The target is a DUF4136 domain-containing protein from Pseudomonadota.

Target sequence: MQVSRLLAALLLTSATQAFAADPSYLLVDHSNASLMDKTTAQEVWASKGPAKFYKFYPVKKWGFATDVEGGFDADKNCIITARTTMLPRGVKVDTLVLRPAKSATTFGVQANATVEQCKALAKAKLSDSMDAVRTALLHD

Starting binder sequence: MRIEELPGGRYRVTVTNAAGRTFYLLYGPPVFDVDNAVMVWDFLDIVPEDPDVSVDELSQDLQWAAHRRLMRYLDRRFLRRLREARRR

The predicted pose of the binder on its target:
């Protein structure tokens, strides 16, 4: 009796903890590896908190592609383009179909940047592109 | 692979697969927000030139290659506009 009730309480606590987190979207990163990687892109996405649009765009049907490009020009300027695109999930596990619902590209330039500063700019512009798409999805 | 600007600022990318079948990727007009350095765009459709051909005959790799070709084209155009606005 007592053991069964304690196990039920632990199971409910574990289930509550698992369901308290917002749904997680599939994120596929296509970025230039010198500027961005999948782990960093996923961390940036996660840092933005709950996606209020999840009721309209279920995580089982939708995901996001990220794409950071750019680098240094001849004058040591770091030039970044960062793009976030919402796409339907494919029939195969962990795939996205090229049928974007919304996309945004953001741009940044930093003169006399170091490699680490250029990577930081890339991260900031990817974050901005995510914000632009997330905002656009709430106005549709 | 060919990029065309259509009336109303829309874009079309023409791609031909290994079997010789032609497909169009269609995009709505991009919105260039120069003040915020943001470009927003919509994808409209992928259509075969021959309506009896299935879009499934265009491989995912070719679809993404065509898409990225247009994205790089639009990125370069918008970056040029951003640089011109800052110089003026």
């Amino acid at each position: 009796m007592q053991v069964s009730r304690l196990l039920a309480a632990l199971l409910l606590t574990s289930a509550t903890q698992a369901f308290a987190a917002d749904p997680s979207y599939l994120l596929v990163d296509h970025s230039n590896a010198s500027l961005m990687d999948k782990t960093t892109a996923q961390e940036v996405w996660a840092s933005k908190g709950p996606a209020k649009f999840y009721k309209f765009y279920p995580v089982k049907k939708w995901g996001f592609a990220t794409d950071v490009e750019g680098g240094f020009d001849a004058d040591k300027n770091c030039i970044i383009t960062a793009r976030t695109t919402m796409l339907p999930r494919g029939v195969k596990v962990d795939t996205l179909v090229l049928r974007p619902a919304k996309s945004a590209t953001t741009f940044g330039v930093q003169a006399n940047a170091t490699v680490e500063q250029c990577k930081a700019l890339a991260k900031a512009k990817l974050s901005d592109s995510m914000d632009a798409v997330r905002t656009a999805l709430l106005h549709d | 692979m060919r990029i065309e600007e259509l009336p109303g600022g829309r874009y079309r990318v023409t791609v031909t697969n290994a079997a010789g079948r032609t497909f169009y990727l269609l995009y709505g007009p991009p919105v260039f927000d120069v003040d915020n350095a943001v470009m927003v765009w919509d994808f409209l459709d992928i259509v075969p030139e021959d309506p009896d051909v299935s879009v499934d005959e265009l491989s995912q790799d070719l679809q993404w290659a065509a898409h990225r070709r247009l994205m790089r084209y639009l990125d370069r155009r918008f970056l040029r506009r951003l640089r011109e606005a800052r110089r003026r």

All structures and effects on binding described here are computed predictions, not measurements.

## Design 1

Q: On the binder's interface strand, Ala37 forms a backbone hydrogen bond with target Phe107, and Ile46 grazes target Leu98 and Arg99. Does changing Ala37 to Met and Ile46 to Phe affect predicted binding?

A: It seems to: predicted binding weakens, so the starting binder remains the parent, the best design so far. Met37 keeps the bond and packs against Phe107, while Phe46 only brushes Arg99. Binder Leu79 loses target Ile79. Neither mutation can be blamed individually.

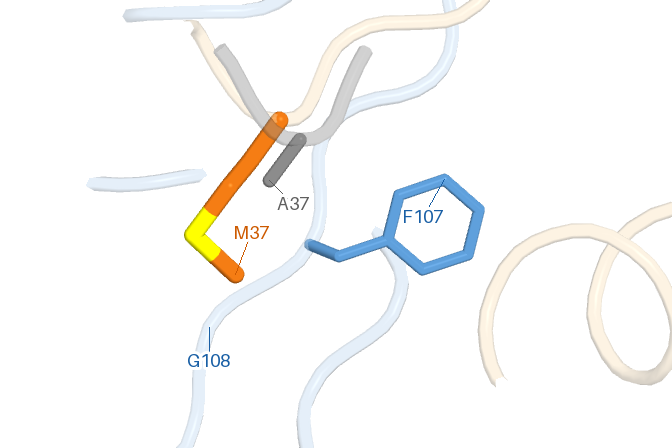
Ala37 to Met near target Phe107 and Gly108, with the old side chain gray, the new one orange and target residues blue. Dashes in these pictures mark polar contacts in a single prediction; the text counts only contacts that most of the models share.

## Design 2

Q: Should I prioritize Ala37 to Gly alone, at the binder position whose backbone pairs with target Phe107?

A: No, predicted binding falls. The backbone bond survives, but binder Met39 loses Phe107 and binder Leu79 loses target Ile79. Glycine's flexibility may loosen the surrounding packing in this parent.

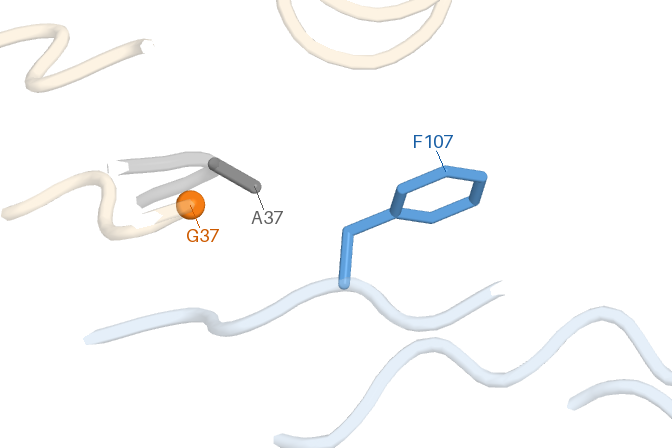
Ala37 to Gly beside target Phe107.

## Design 3

Q: Binder Asp45, on the interface strand, has no lasting target contact. Would you classify Asp45 to Gly as likely affinity-enhancing, affinity-reducing or neutral?

A: Affinity-enhancing, by prediction, and this becomes the parent. Gly45 makes no steady contact either, so the effect is probably indirect. Binder Val40 now packs against target Ala104 and binder Arg83 forms a salt bridge with target Asp73, although binder Val38 loses target Thr106.

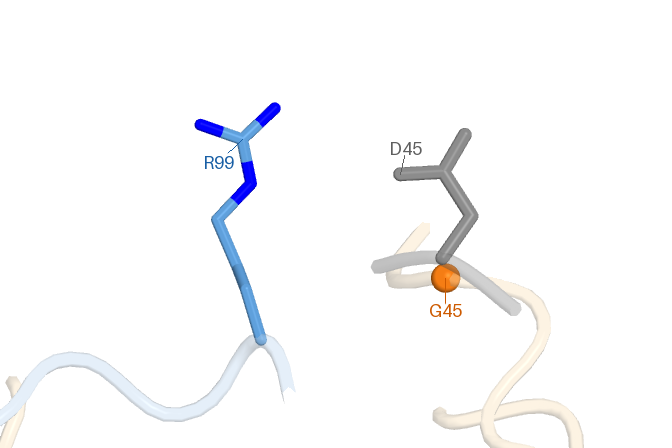
Asp45 to Gly, shown with target Arg99.

## Design 4

Q: In this new parent, binder Ala37 still hydrogen-bonds to the backbone of target Phe107. Does Ala37 to Gly strengthen the predicted hold?

A: No, modelled binding gets weaker, and the mutation is dropped. The bond persists, but the pose shifts. Despite new contacts along the strand, binder Met39, Phe43 and Trp64 lose target Phe107, Pro100 and Leu87, respectively. That lost nonpolar packing may outweigh the gains.

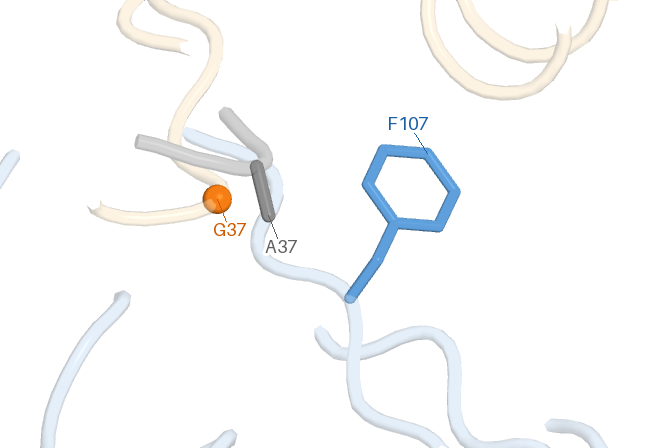
Ala37 to Gly and target Phe107.

## Design 5

Q: Gln60, in the binder's helix, grazes target loop residues Leu96, Val97 and Leu98. Is the Gln60 to Met variant expected to bind more tightly or more loosely than the parent?

A: Neither; it is predicted to bind about as well, and the parent stays. Met60 packs against Val97, a reasonable nonpolar match that apparently adds little.

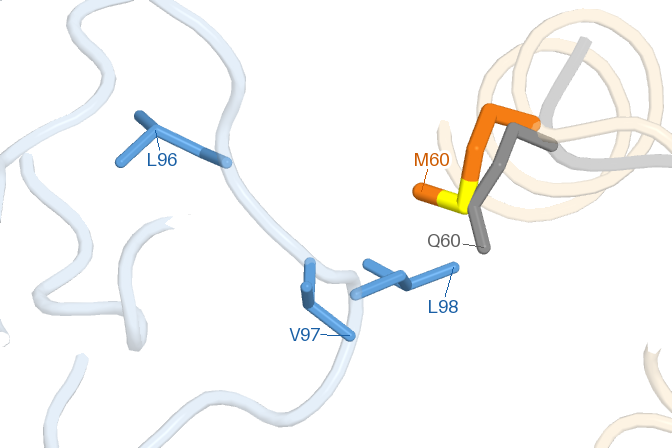
Gln60 to Met by target Leu96, Val97 and Leu98.

## Design 6

Q: Consider Val40 to Ile, where the binder's strand rests against target Ala104. Does it raise, lower or preserve predicted binding?

A: It preserves predicted binding, so the parent keeps Val40. Ile40 makes the same contact, probably because both side chains are nonpolar, branched and well suited to a strand.

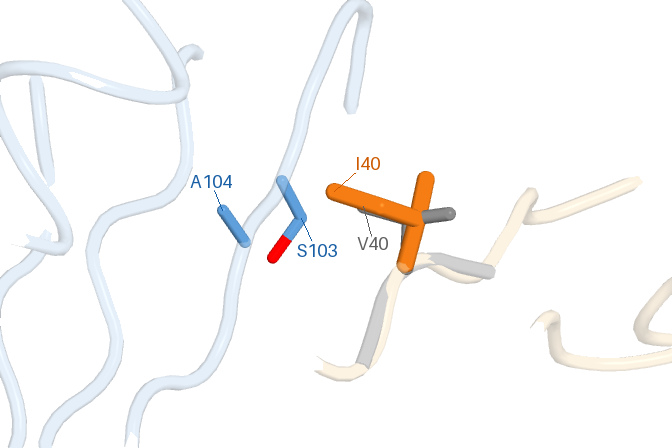
Val40 to Ile near target Ser103 and Ala104.

## Design 7

Q: Binder strand residue Val38 brushes target Thr105 and Thr106, and binder helix residue Met71 packs against target Arg83. Does changing Val38 to Phe and Met71 to Ile affect predicted binding?

A: It seems to: predicted binding weakens greatly, and both are discarded. The binder cannot be placed reliably, so its contacts offer no explanation, and either mutation could be responsible.

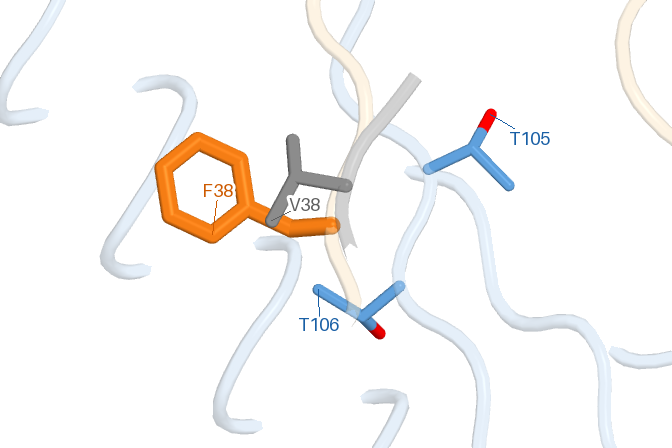
Val38 to Phe with target Thr105 and Thr106.

## Design 8

Q: Asp75, in the binder's helix, forms a salt bridge with target Arg83, hydrogen-bonds to target Thr81, and packs against Thr81 and target Phe107. Should I prioritize Asp75 to Phe?

A: No, predicted binding falls sharply, and no trustworthy pose emerges. Phenylalanine can supply neither the salt bridge nor the side-chain hydrogen bond, which probably matters at this polar spot.

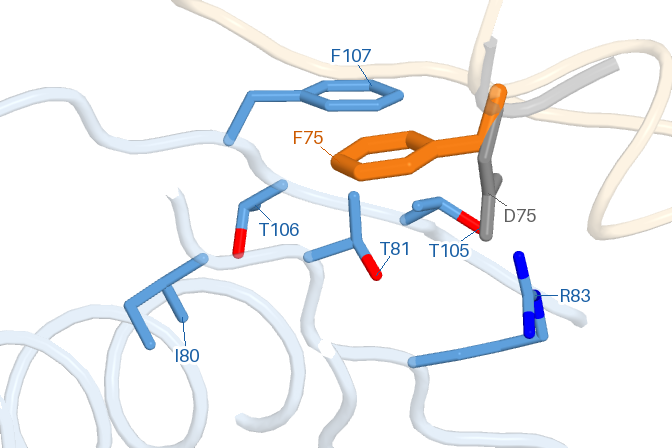
Asp75 to Phe, laid onto the parent's pose, with target Thr81, Arg83, Phe107 and nearby residues.

## Design 9

Q: Trp41, on the binder's strand, lies against target Pro100 and Ser103. How would you classify the predicted effect of Trp41 to Asn on affinity?

A: It is predicted to be affinity-enhancing and becomes the parent. Asn41 forms a backbone hydrogen bond with Ser103. Binder Ala37 and Val38 gain packing against target Phe107 and Thr106, and binder Asp42 gains a salt bridge with target Lys102, though binder Leu82 loses Phe107. Removing the bulky ring may let the two strands settle together.

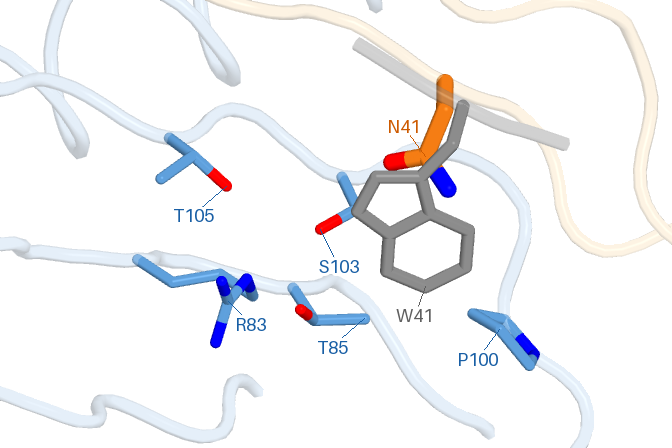
Trp41 to Asn among target Arg83, Thr85, Pro100, Ser103 and Thr105.

## Design 10

Q: Arg86, near the end of the binder's helix, only skims target Val109. Does Arg86 to Glu strengthen the predicted hold?

A: No, modelled binding stays roughly where it was, and the parent is unchanged. Glu86 has no lasting target contact. Some helix contacts rearrange, but this position seems too peripheral for its charge to matter much.

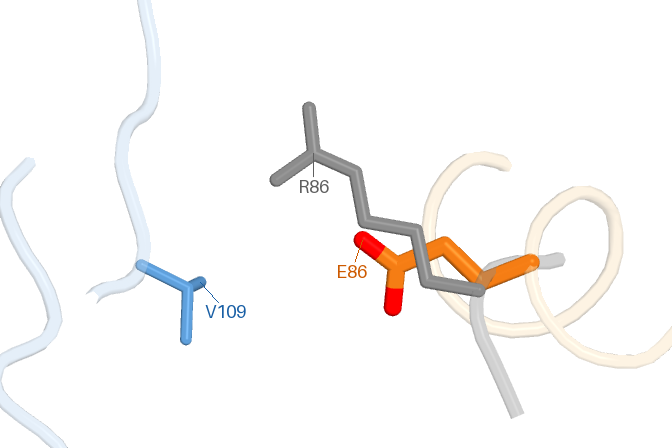
Arg86 to Glu near target Val109.

## Design 11

Q: Binder Gln60 grazes target Leu96, Val97 and Leu98, while binder Asp75 bridges to target Arg83 and packs against target Thr81 and Phe107. With Gln60 to His and Asp75 to Thr, is binding expected to be tighter or looser?

A: Much looser, by prediction, so neither is kept. His60 packs against Val97, but Thr75 loses the salt bridge and makes only glancing contacts. Binder Phe78, Leu79 and Arg83 also lose target contacts. Design 8 makes the loss of Asp75 the likelier cause, though this pair does not isolate it.

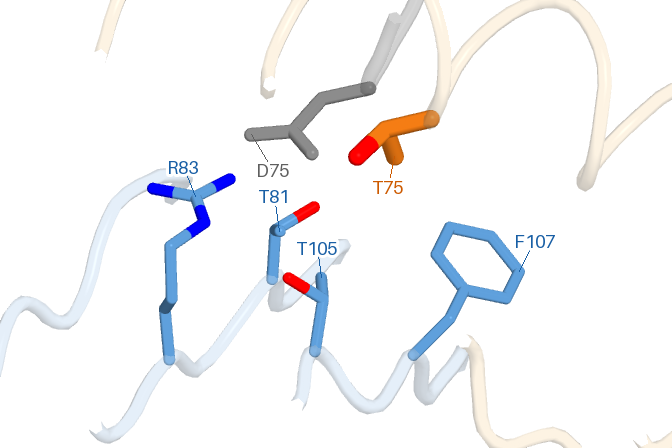
Asp75 to Thr with target Thr81, Arg83, Thr105 and Phe107.

## Design 12

Q: Consider Ala37 to Asp, where the binder now both hydrogen-bonds to and packs against target Phe107. Does it raise, lower or preserve predicted binding?

A: It lowers predicted binding substantially, and Ala37 stays. Both contacts remain, but binder Arg83 loses its salt bridge with target Asp73. A charge beside the nonpolar ring is plausibly costly, since it must give up contact with water.

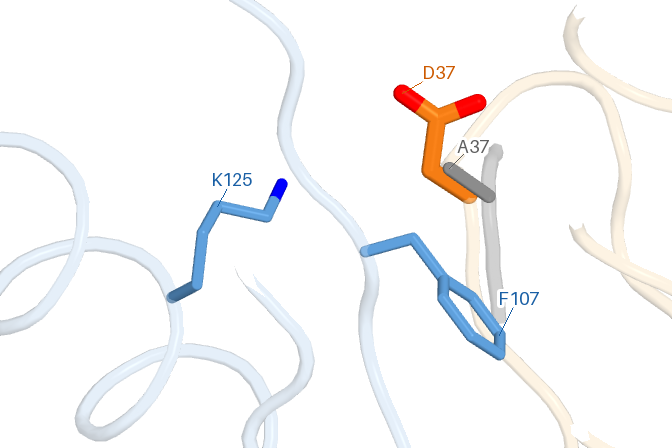
Ala37 to Asp with target Phe107 and Lys125.

## Design 13

Q: Binder Val40 packs against target Ala104. Does Val40 to Asn affect predicted binding?

A: It seems to: predicted binding weakens severely, and Val40 is retained. Asn40 only brushes target Ser103 and Ala104, and binder Asn41 loses its backbone bond with Ser103. Given that isoleucine was tolerated, a branched nonpolar residue here probably supports the strand pairing.

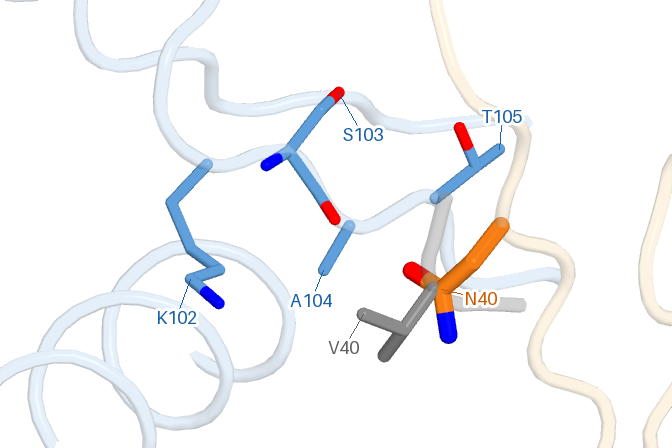
Val40 to Asn beside target Lys102, Ser103, Ala104 and Thr105.

## Design 14

Q: Leu25, on another binder strand, lightly touches target Leu98. Should I prioritize Leu25 to Ile?

A: No, predicted binding falls steeply. Ile25 has no steady target contact, binder Ala37 stops packing against target Phe107, and binder Arg83 loses target Asp73. These changes hardly explain so large a drop; the new branching may disturb the binder's own fold.

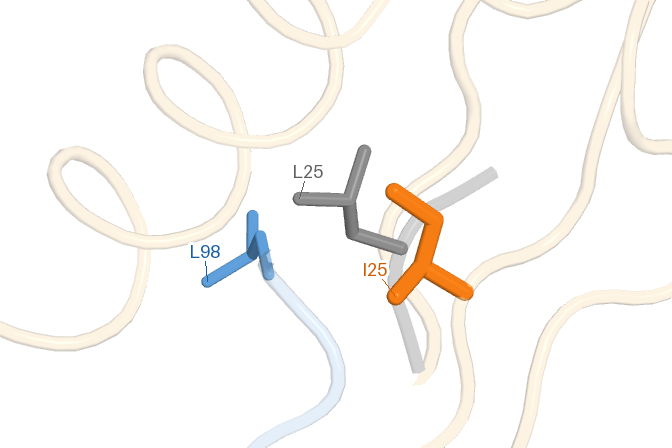
Leu25 to Ile near target Leu98.

## Design 15

Q: Binder Met71 packs against target Arg83. Would you classify Met71 to Asp as likely affinity-enhancing, affinity-reducing or neutral?

A: Affinity-reducing, by prediction, so Met71 stays. Asp71 keeps the packing and adds a salt bridge with Arg83. However, binder Trp64 loses target Leu87, and binder His67 trades target Leu98 for Pro100. The new ion pair apparently does not make up for the disturbed packing along the helix.

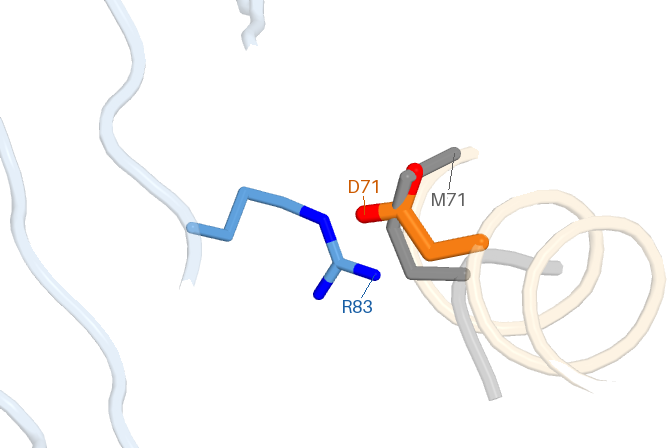
Met71 to Asp beside target Arg83.

## Design 16

Q: Phe78, in the binder's helix, packs against target Phe107. Does Phe78 to Trp strengthen the predicted hold?

A: No, modelled binding gets much weaker, and Phe78 is kept. Trp78 still meets Phe107, as binder Leu82 now does, while binder Arg83 loses target Asp73. The larger ring may fit poorly, but the contacts leave the size of the drop unexplained.

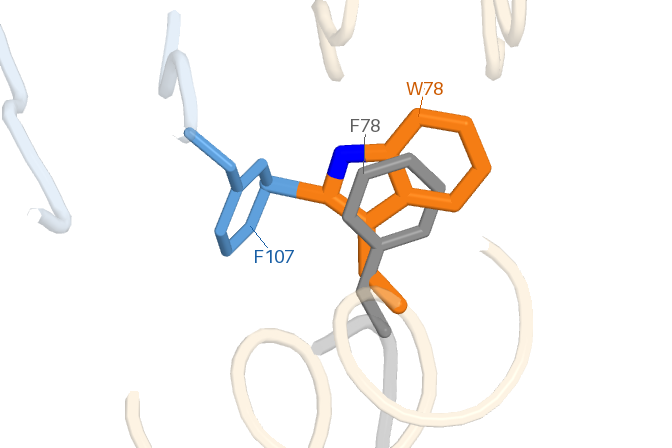
Phe78 to Trp against target Phe107.

## Design 17

Q: Binder Ala37 hydrogen-bonds to and packs against target Phe107, which binder helix residue Leu82 only grazes. With Ala37 to Gly and Leu82 to Tyr, is binding expected to be tighter or looser?

A: Tighter, by prediction, and both mutations are kept. Gly37 retains only the backbone bond, while Tyr82 packs against target Phe107 and Val109. Binder Phe32 also reaches Phe107, binder Asp75 leaves it, and binder Arg83 gains target Ile79. Glycine, unfavorable alone in earlier parents, may make room for the added aromatic packing. Neither mutation was tried alone in this parent, so the credit goes to the pair.

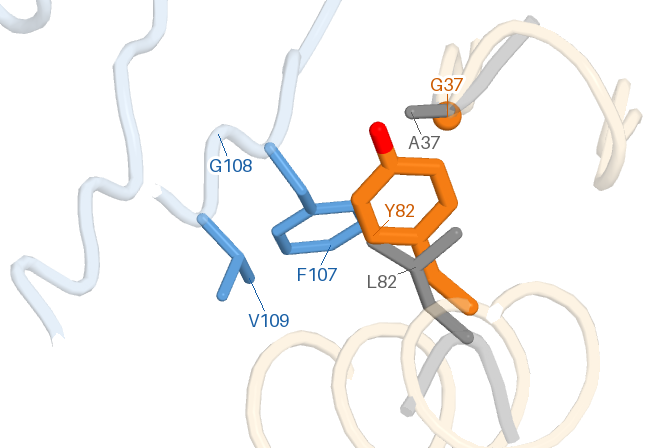
Ala37 to Gly and Leu82 to Tyr with target Phe107, Gly108 and Val109.

## What the predictions favor

Design 17 is the best overall, with far stronger predicted binding than the start. It carries Ala37 to Gly, Trp41 to Asn, Asp45 to Gly and Leu82 to Tyr.

Final binder sequence: MRIEELPGGRYRVTVTNAAGRTFYLLYGPPVFDVDNGVMVNDFLGIVPEDPDVSVDELSQDLQWAAHRRLMRYLDRRFLRRYREARRR

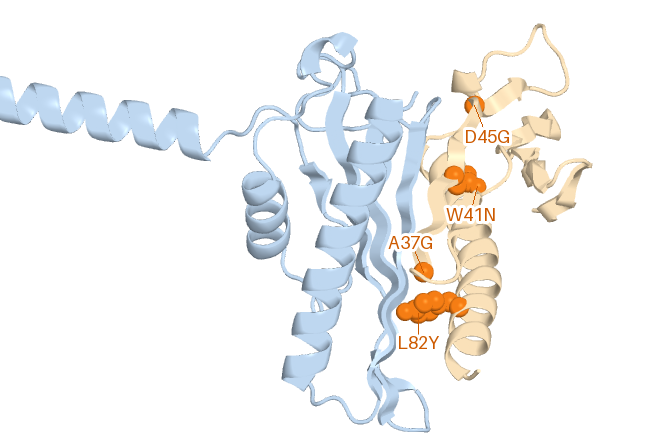
The final complex, with the target pale blue, the binder pale orange and side chains that differ from the start as orange spheres.

The predictions favor a binder strand whose backbone at 37, 39, 41 and 43 pairs with target Phe107, Thr105, Ser103 and Ala101. Along that strand, they prefer valine or isoleucine at 40, asparagine over tryptophan at 41, and glycine over aspartate at 45. Position 37 suits a small, uncharged residue, with glycine favored only alongside Tyr82.

Target Phe107 draws a nonpolar cluster of binder Phe32, Phe78, Leu79 and Tyr82, while binder Phe43, Trp64 and His67 cover target Leu98. Binder Met71 rests against target Arg83, and binder Asp75 supplies that arginine's seemingly important acidic partner. Binder Asp42, Asp56 and Arg83 add salt bridges with target Lys102, Arg99 and Asp73, respectively.

Binder positions 60 and 86 look tolerant of the changes tried. The predictions argue against replacing Asp75, putting aspartate at 37 or 71, placing asparagine at 40, enlarging Phe78, or swapping Leu25 for isoleucine.